# Substitutions in an antibody Fv against the rice protein Os08g0218700

The binder covers a mostly helical surface of the uncharacterized protein Os08g0218700/LOC_Os08g12160 from Oryza sativa subsp. japonica, where acidic side chains lie among aromatic and aliphatic patches. All structures and binding changes described here are computed predictions rather than measurements.

Target sequence: AKEEKPVVVLPPAAAPGEAPSADAAAFVRSCCDTALQADRDGSSFCYYHLLPYAAFFEGNQVKVAEVAATILSTNLWVYVDQLRKVQGGAGKGDPNLNACVDDFSVAAGENITREALQSLGRLAAAGNGKRSKEDLENAQKWIKGVEKPYNGGIGKASGCEIGYLFTYSDDLPAQKTLGYTFDTASSLINHIKL

Starting Fv sequence: VH: EVQLVQSGAEVKKPGASVKVSCKASGYTFTSYYIHWVRQAPGQGLEWIGWINPSGGSTYYNEKFQGRATLTADTSTSTAYLELSSLRSEDTAVYYCARHRYGFYWYFDLWGQGTLVTVSS VL: DIVMTQSPDSLAVSLGERATINCKSSQSVLYSEYNKNYLAWYQQKPGQPPKLLIYWASTRESGVPDRFSGSGSGTDFTLTISSLQAEDVAVYYCQQYYSYPTFGQGTKVEIK

Modelled complex:
């Protein structure tokens, strides 16, 4: 049997109309601005999409990264499903799409994703000064793996050329947000303090 | 300094070919697609296509398919547009441009432009 | 292809007055899940390459004066110059990047 899908558990988001405290909102803004520095649009995406979880973070930068990584994992898994649907339909026989399905399926792989999310969970629980370097490296290794199909057609001989996927834009709605979710998770993970 | 610097103006006869260069500096050349856009005198902007400098994959606007060839030389950080079977309607300024990253193809960096004149 | 249509083709505005340029796309360029419009605006002065002014319909590029603002959503977009300056004489283009890039035909802005 194929690998099981990752178990994705997000904390409860704020109800519609519930505003986070000023301090909780400011913390999210600070994490996003720090991690995505000169990328004003990326920082805005980070803030608006993580703000619903602001009460969960409790001043813990790693919880912010953990939620961002969970959203990325969900987005990757949904994207692979969309790619496979196109592969069976409008994109049948397209060698680039076949390579993209293969490459993104590896990036969405259950074992590496579970390992990364577990490492982030341990980093979040440990508190400042007690965080494992190995756990951070595991999460960073996962992000580099996700990078391959996203940037891999640019810098590696992966086979997937993401620029050709614009042909299927209407059938791949998750593609429109994948870049944002990758950049948010990657930047937040890489700014975790041990 | 981050920039794209293009080759100089060209004068060509109908039926000839032209090759325009675009040298990148100040950033990692292989991390961004290079797009080509042209502008006929007094007219708007027309997107020609893109090249991925890493590996050389290309995509062309169907209007230019079969006449345009995009290439890149990673050792010199230079992209090239070759346009064949030139017609007077191909008289234009040709620009190279870089997008920001990924799937967000708005162009924050442009070459200075290369005028190609096609006349009998 | 997504066709981008600008109006007017040219516009004469007195110094210090408001200039308004409209851009309409043949289909929506809004990704509604994240409320992001895949639309950019460029300024092009004679003899120069286009210069990015606005992206995501309303986000001002670094170094662009506050008098430039973008608005709209879906298929209808507006670039506004709140108080026209002499250096704002140019041709302005909208561009979508929801799919392979396409540009509007341009709007020439002149001093009245």

Binder residues are marked HC (heavy chain) or LC (light chain), and unmarked residues belong to the target. Numbering is sequential along each chain and follows no antibody scheme. The starting Fv is the first lead.

## Round 1: HC Gly102 to His, HC Leu109 to Ser, LC Tyr97 to Trp

In CDR-H3, HC Gly102 grazes target Tyr150 and HC Leu109 makes no lasting contact, while LC Tyr97 in CDR-L3 brushes Phe166. The likely effect of changing them to His, Ser and Trp is that predicted binding gets far weaker, and the lead is unchanged. No reliable pose emerges, so contacts cannot show which substitution is responsible.

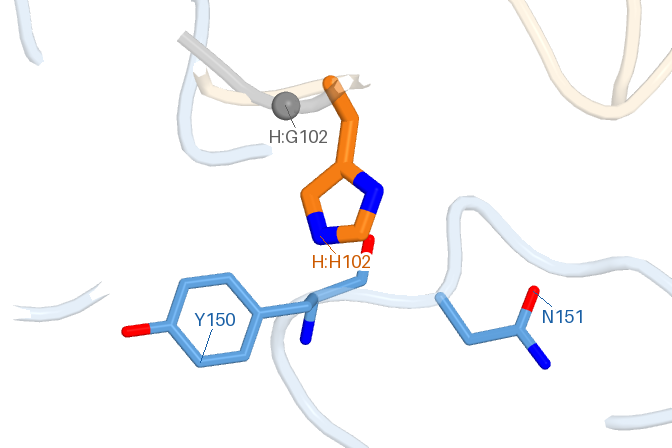
HC Gly102 to His, with the old residue in gray, the new in orange, and target Tyr150 and Asn151 in blue. The close-ups each come from a single predicted structure, whose polar contacts are dashed; a bond that most other predictions lack is treated as absent in the text.

## Round 2: LC Tyr34 to Asn

LC Tyr34, in CDR-L1, rests against target Phe45, His49 and Thr177. Against the current lead, Asn is predicted to tie on binding and is not kept. It retains Thr177 and trades the other partners for Tyr180, suggesting that the ring is dispensable.

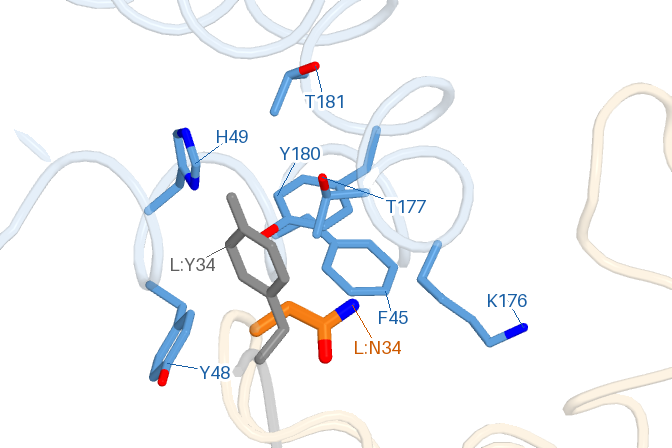
LC Tyr34 to Asn, with target Phe45, His49, Thr177 and Tyr180.

## Round 3: LC Tyr38 to Trp

LC Tyr38, also in CDR-L1, lies against target Lys176 and hydrogen-bonds to its backbone. Trp makes for an essentially unchanged binder in the model, so Tyr stays. The indole preserves the packing without the hydrogen bond, which may therefore contribute little.

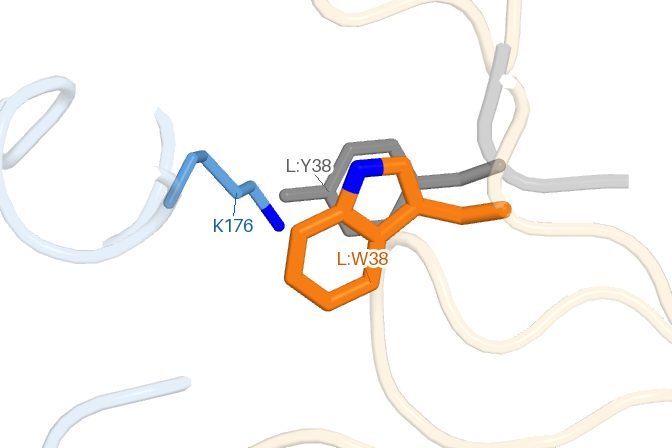
LC Tyr38 to Trp, with target Lys176.

## Round 4: LC Tyr100 to Leu

In CDR-L3, LC Tyr100 contacts target Phe166 and hydrogen-bonds to the Gly163 backbone. The computed effect of Leu on binding is neutral, and the current lead stands. Leu loses the bond but still meets Phe166, so nonpolar contact appears sufficient here.

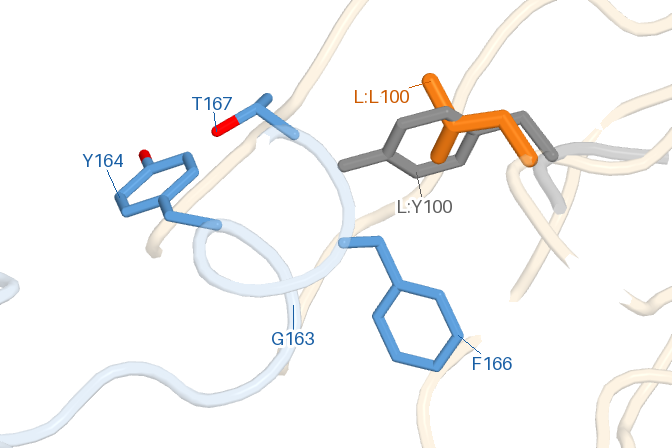
LC Tyr100 to Leu, with target Gly163 and Phe166.

## Round 5: LC Ser99 to Lys

The neighboring LC Ser99 only skims target Phe166. In the Lys variant, predicted recognition of the target is slightly better, and it becomes the current lead. The long, positively charged side chain forms a salt bridge with Asp170, a plausible source of the small gain.

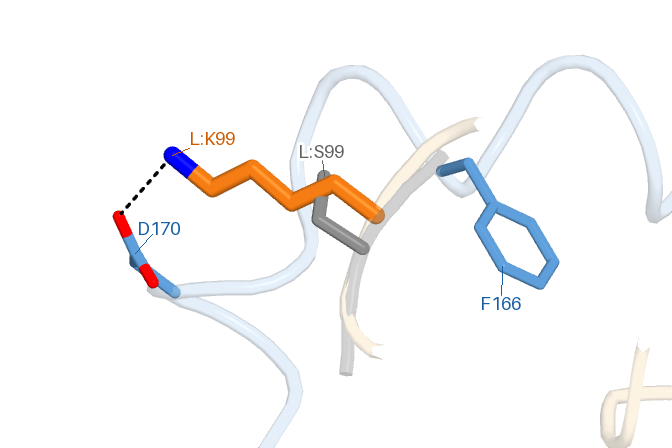
LC Ser99 to Lys, with target Phe166 and Asp170.

## Round 6: HC Ser54 to Asn, HC Gly102 to His

HC Ser54, in CDR-H2, touches target Gly153 and hydrogen-bonds to its backbone, while HC Gly102 grazes Tyr150 and Ile162. Asn and His leave modelled binding flat against the current lead, and neither is kept.

HC Asn54 retains the bond and meets Lys156. HC His102 hydrogen-bonds to Asn151 and lies against Ile154 and Ile162. These added contacts do not explain the tie, but the result argues against His alone causing the loss in round 1.

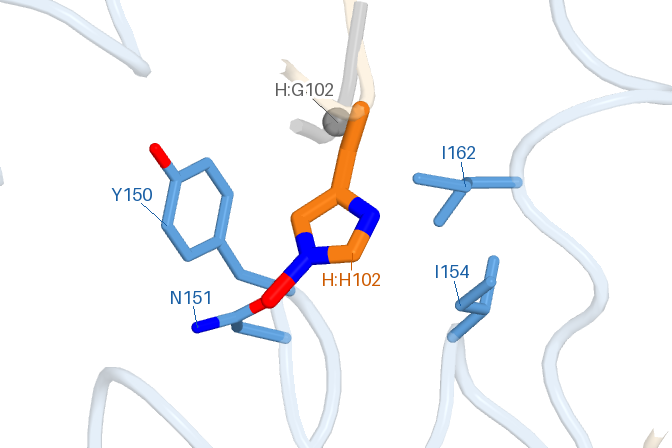
HC Gly102 to His, with target Tyr150, Asn151, Ile154 and Ile162.

## Round 7: HC Gly55 to Ser, HC Tyr101 to His, LC Gln27 to Lys

HC Gly55 (CDR-H2) and LC Gln27 (CDR-L1) have no stable target partners, whereas HC Tyr101 (CDR-H3) touches and hydrogen-bonds to Asp183. The likely effect of the three substitutions is that predicted binding gets stronger, and all enter the current lead.

HC Ser55 hydrogen-bonds to Glu161, LC Lys27 forms a salt bridge with Asp170, and HC His101 keeps only a glancing contact with Asp183. The new bonds to acidic side chains may account for the gain, although no substitution is tested alone.

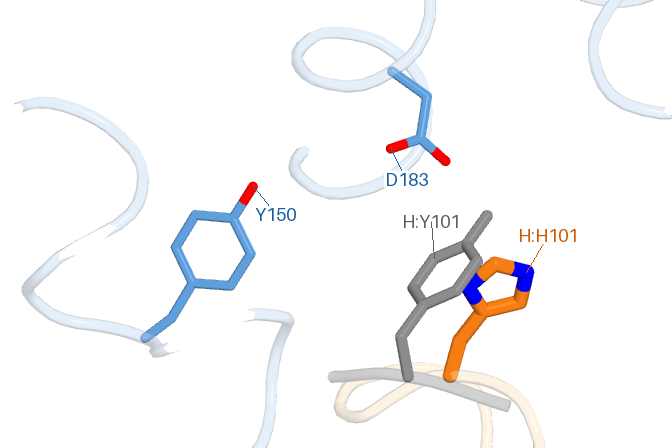
HC Tyr101 to His, with target Tyr150 and Asp183.

## Round 8: HC Trp50 to Met, HC Phe103 to Asp, HC Trp105 to Met, LC Tyr34 to Ser

HC Trp50 in CDR-H2 covers target Glu161, Gly163 and Tyr164. In CDR-H3, HC Phe103 sits among Tyr150, Ile162, Gln175 and Leu178, and HC Trp105 covers Gly163 and Phe166. LC Tyr34 meets Phe45, His49 and Thr177. Against the current lead, replacing all four is predicted to lose heavily on binding, and the variant is dropped.

The model finds no dependable pose. Removing broad rings and placing a charge in a largely nonpolar patch probably disrupts the interface core, but the individual effects cannot be separated.

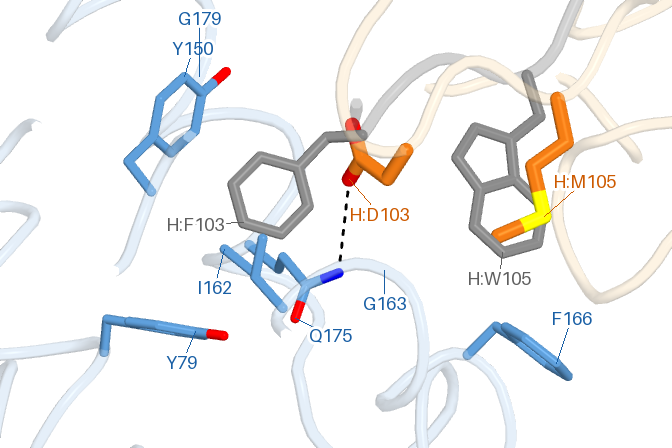
HC Phe103 to Asp and HC Trp105 to Met, with target Tyr150, Ile162, Gly163, Phe166 and Gln175.

## Round 9: HC Ser54 to Asn, HC Ser57 to Asn, HC Arg100 to Ser, HC Gly102 to Phe, HC Leu109 to Ser

In CDR-H2, HC Ser54 now skims target Gly155 and Lys156, and HC Ser57 hydrogen-bonds to Glu161 and touches Tyr164. In CDR-H3, HC Gly102 grazes Ile162 and Phe166, while HC Arg100 and HC Leu109 lack lasting contacts. Together, the substitutions make for a slightly better predicted binder, which becomes the current lead.

HC Asn54 hydrogen-bonds to the Asn151 backbone, HC Asn57 keeps the same partners, and neither new Ser engages the target. HC Phe102 settles against Tyr150, Asn151 and Ile162. Fuller coverage of this patch may help, but the credit belongs to the set. With HC Ser109 tolerated here and HC His102 earlier, LC Trp97 becomes the main suspect in round 1, though a combined effect remains possible.

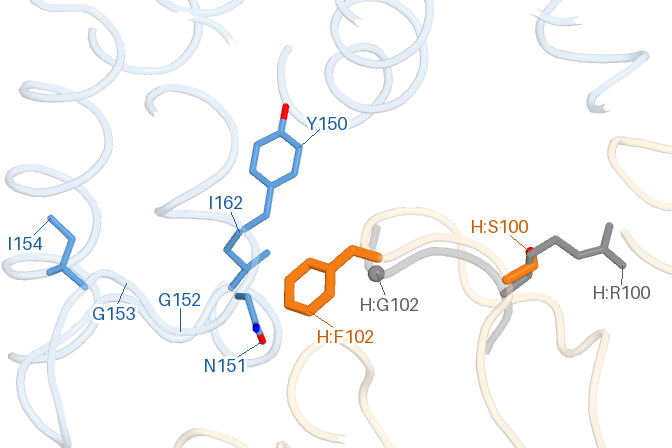
HC Gly102 to Phe and HC Arg100 to Ser, with target Tyr150, Asn151 and Ile162.

## Round 10: HC Ser31 to Asp, HC Phe102 to Leu, LC Glu33 to His

HC Ser31 in CDR-H1 brushes target Asn151, HC Phe102 covers Tyr150, Asn151 and Ile162, and LC Glu33 in CDR-L1 has no regular partner. The expected effect of the substitutions on binding is neutral, and none is kept. HC Leu102 contacts Tyr150, Ile154 and Ile162, suggesting that an aliphatic side chain can serve this patch. HC Asp31 just reaches Ile154, and LC His33 remains unengaged.

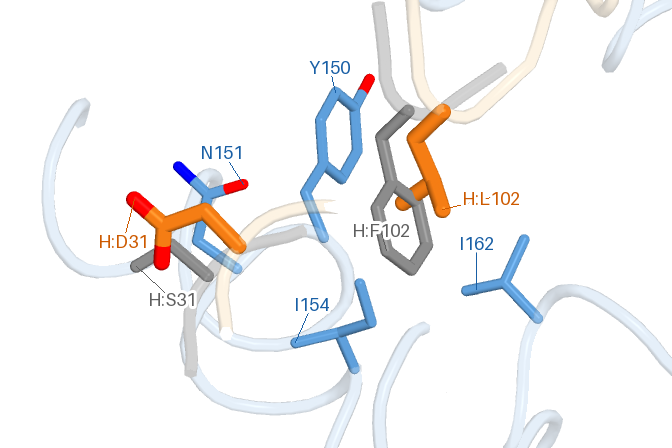
HC Phe102 to Leu and HC Ser31 to Asp, with target Tyr150, Asn151, Ile154 and Ile162.

## Round 11: LC Tyr34 to Trp

LC Tyr34 still lies on target Phe45, His49 and Thr177. In the Trp variant, modelled recognition is intact but no better, so Tyr remains. The larger ring adds Thr181, while HC Phe102 and HC Tyr104 lose some packing, which may offset it.

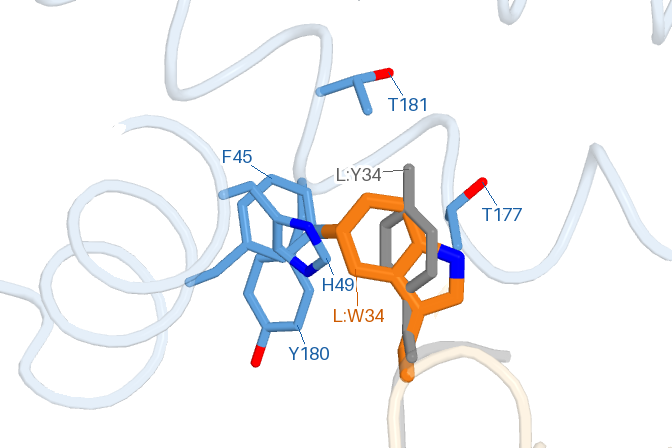
LC Tyr34 to Trp, with target Phe45, His49, Thr177 and Thr181.

## Round 12: HC Ser31 to Asp, LC Tyr34 to Trp

HC Ser31 lightly touches target Asn151, and LC Tyr34 occupies the Phe45 patch. Asp and Trp together leave predicted binding level with the current lead, which is retained. HC Asp31 stays marginal and LC Trp34 adds Tyr180. Nearby, LC Lys36 loses both Tyr180 and its salt bridge to Asp41, so contacts seem mainly to be redistributed.

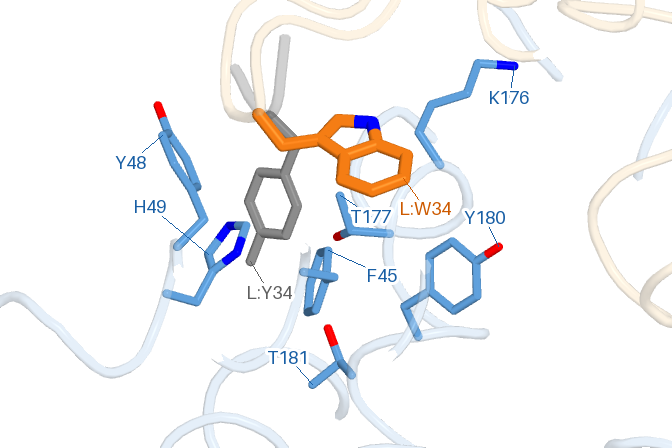
LC Tyr34 to Trp, with target Phe45, His49, Thr177 and Tyr180.

## Round 13: HC Ser31 to Asp, HC Phe102 to Leu

HC Ser31 borders target Asn151, which HC Phe102 contacts along with Tyr150 and Ile162. With Asp and Leu, computed binding gets neither stronger nor weaker, and the pair is set aside. HC Asp31 only skims Asn151 and Gly153. HC Leu102 holds Tyr150 and Ile162, again implying that a ring is optional.

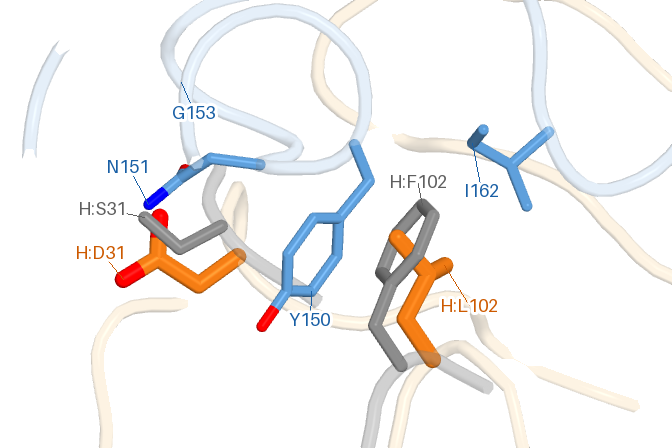
HC Phe102 to Leu and HC Ser31 to Asp, with target Tyr150, Asn151, Gly153 and Ile162.

## Round 14: HC Phe102 to Ile, LC Tyr34 to Trp

HC Phe102 covers target Tyr150, Asn151 and Ile162, and LC Tyr34 covers Phe45, His49 and Thr177. Against the current lead, Ile and Trp are expected to tie on binding and are not adopted. HC Ile102 keeps only Ile162, while LC Trp34 adds Tyr48, Tyr180 and a hydrogen bond to His49. LC Lys36 again loses its salt bridge, so gains and losses may cancel.

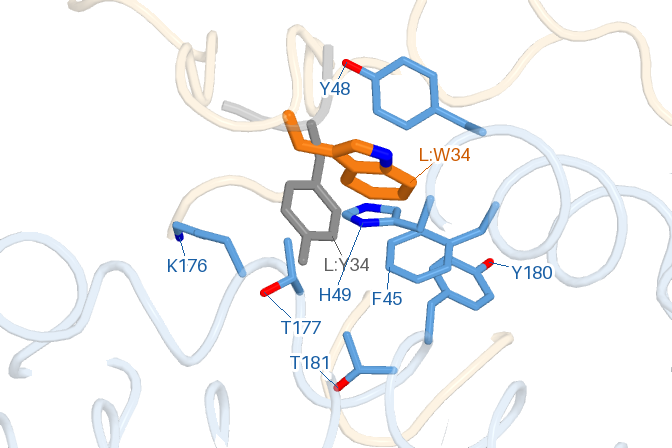
LC Tyr34 to Trp, with target Phe45, Tyr48, His49, Thr177 and Tyr180.

## The resulting design

The best design is the round 9 lead, predicted to bind far better than the starting Fv. It combines the substitutions of rounds 5, 7 and 9. In its confidently modelled interface, HC His101 hydrogen-bonds to Asp183 and LC Lys99 pairs with Asp170, but the LC Lys27 salt bridge is not seen.

Final Fv sequence: VH: EVQLVQSGAEVKKPGASVKVSCKASGYTFTSYYIHWVRQAPGQGLEWIGWINPNSGNTYYNEKFQGRATLTADTSTSTAYLELSSLRSEDTAVYYCARHSHFFYWYFDSWGQGTLVTVSS VL: DIVMTQSPDSLAVSLGERATINCKSSKSVLYSEYNKNYLAWYQQKPGQPPKLLIYWASTRESGVPDRFSGSGSGTDFTLTISSLQAEDVAVYYCQQYYKYPTFGQGTKVEIK

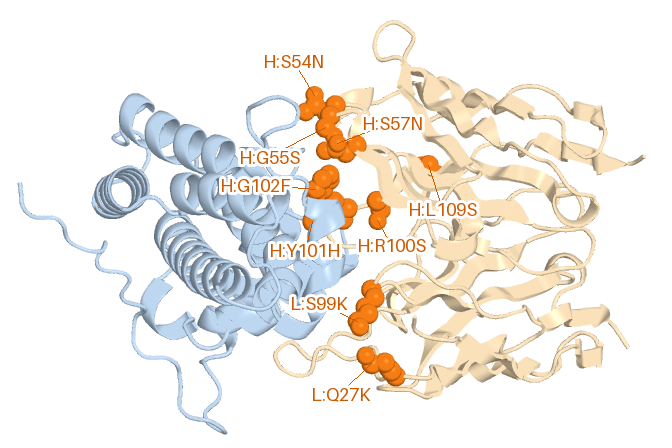
The whole final complex, with the target in pale blue, the binder in pale orange, and side chains that differ from the start as orange spheres.

## What the target wants from a binder

The predictions favor an aromatic core, with HC Trp50, HC Phe103 and HC Trp105 over target Tyr150, Ile162, Gly163, Tyr164 and Phe166. Alongside it, the untested HC Tyr104, LC Tyr31 and LC Trp56 together cover Lys176, Tyr180 and Asp41.

Around this core, they favor partners for the target's acidic residues. Neutral hydrogen-bond donors at HC 33, 52, 55 and 57 surround Glu161, and a positive charge at LC 99 faces Asp170. The latter gives the only gain, a slight one, traced to a single substitution.

HC 102 accepts Phe, Leu or Ile, LC 100 accepts Tyr or Leu, and LC 34 accepts Tyr, Asn or Trp. Extra bulk at LC 34 or LC 38 brings no predicted benefit. The predictions argue against stripping the core aromatics together, against a charge at HC 103 in that setting and, more tentatively, against Trp at LC 97.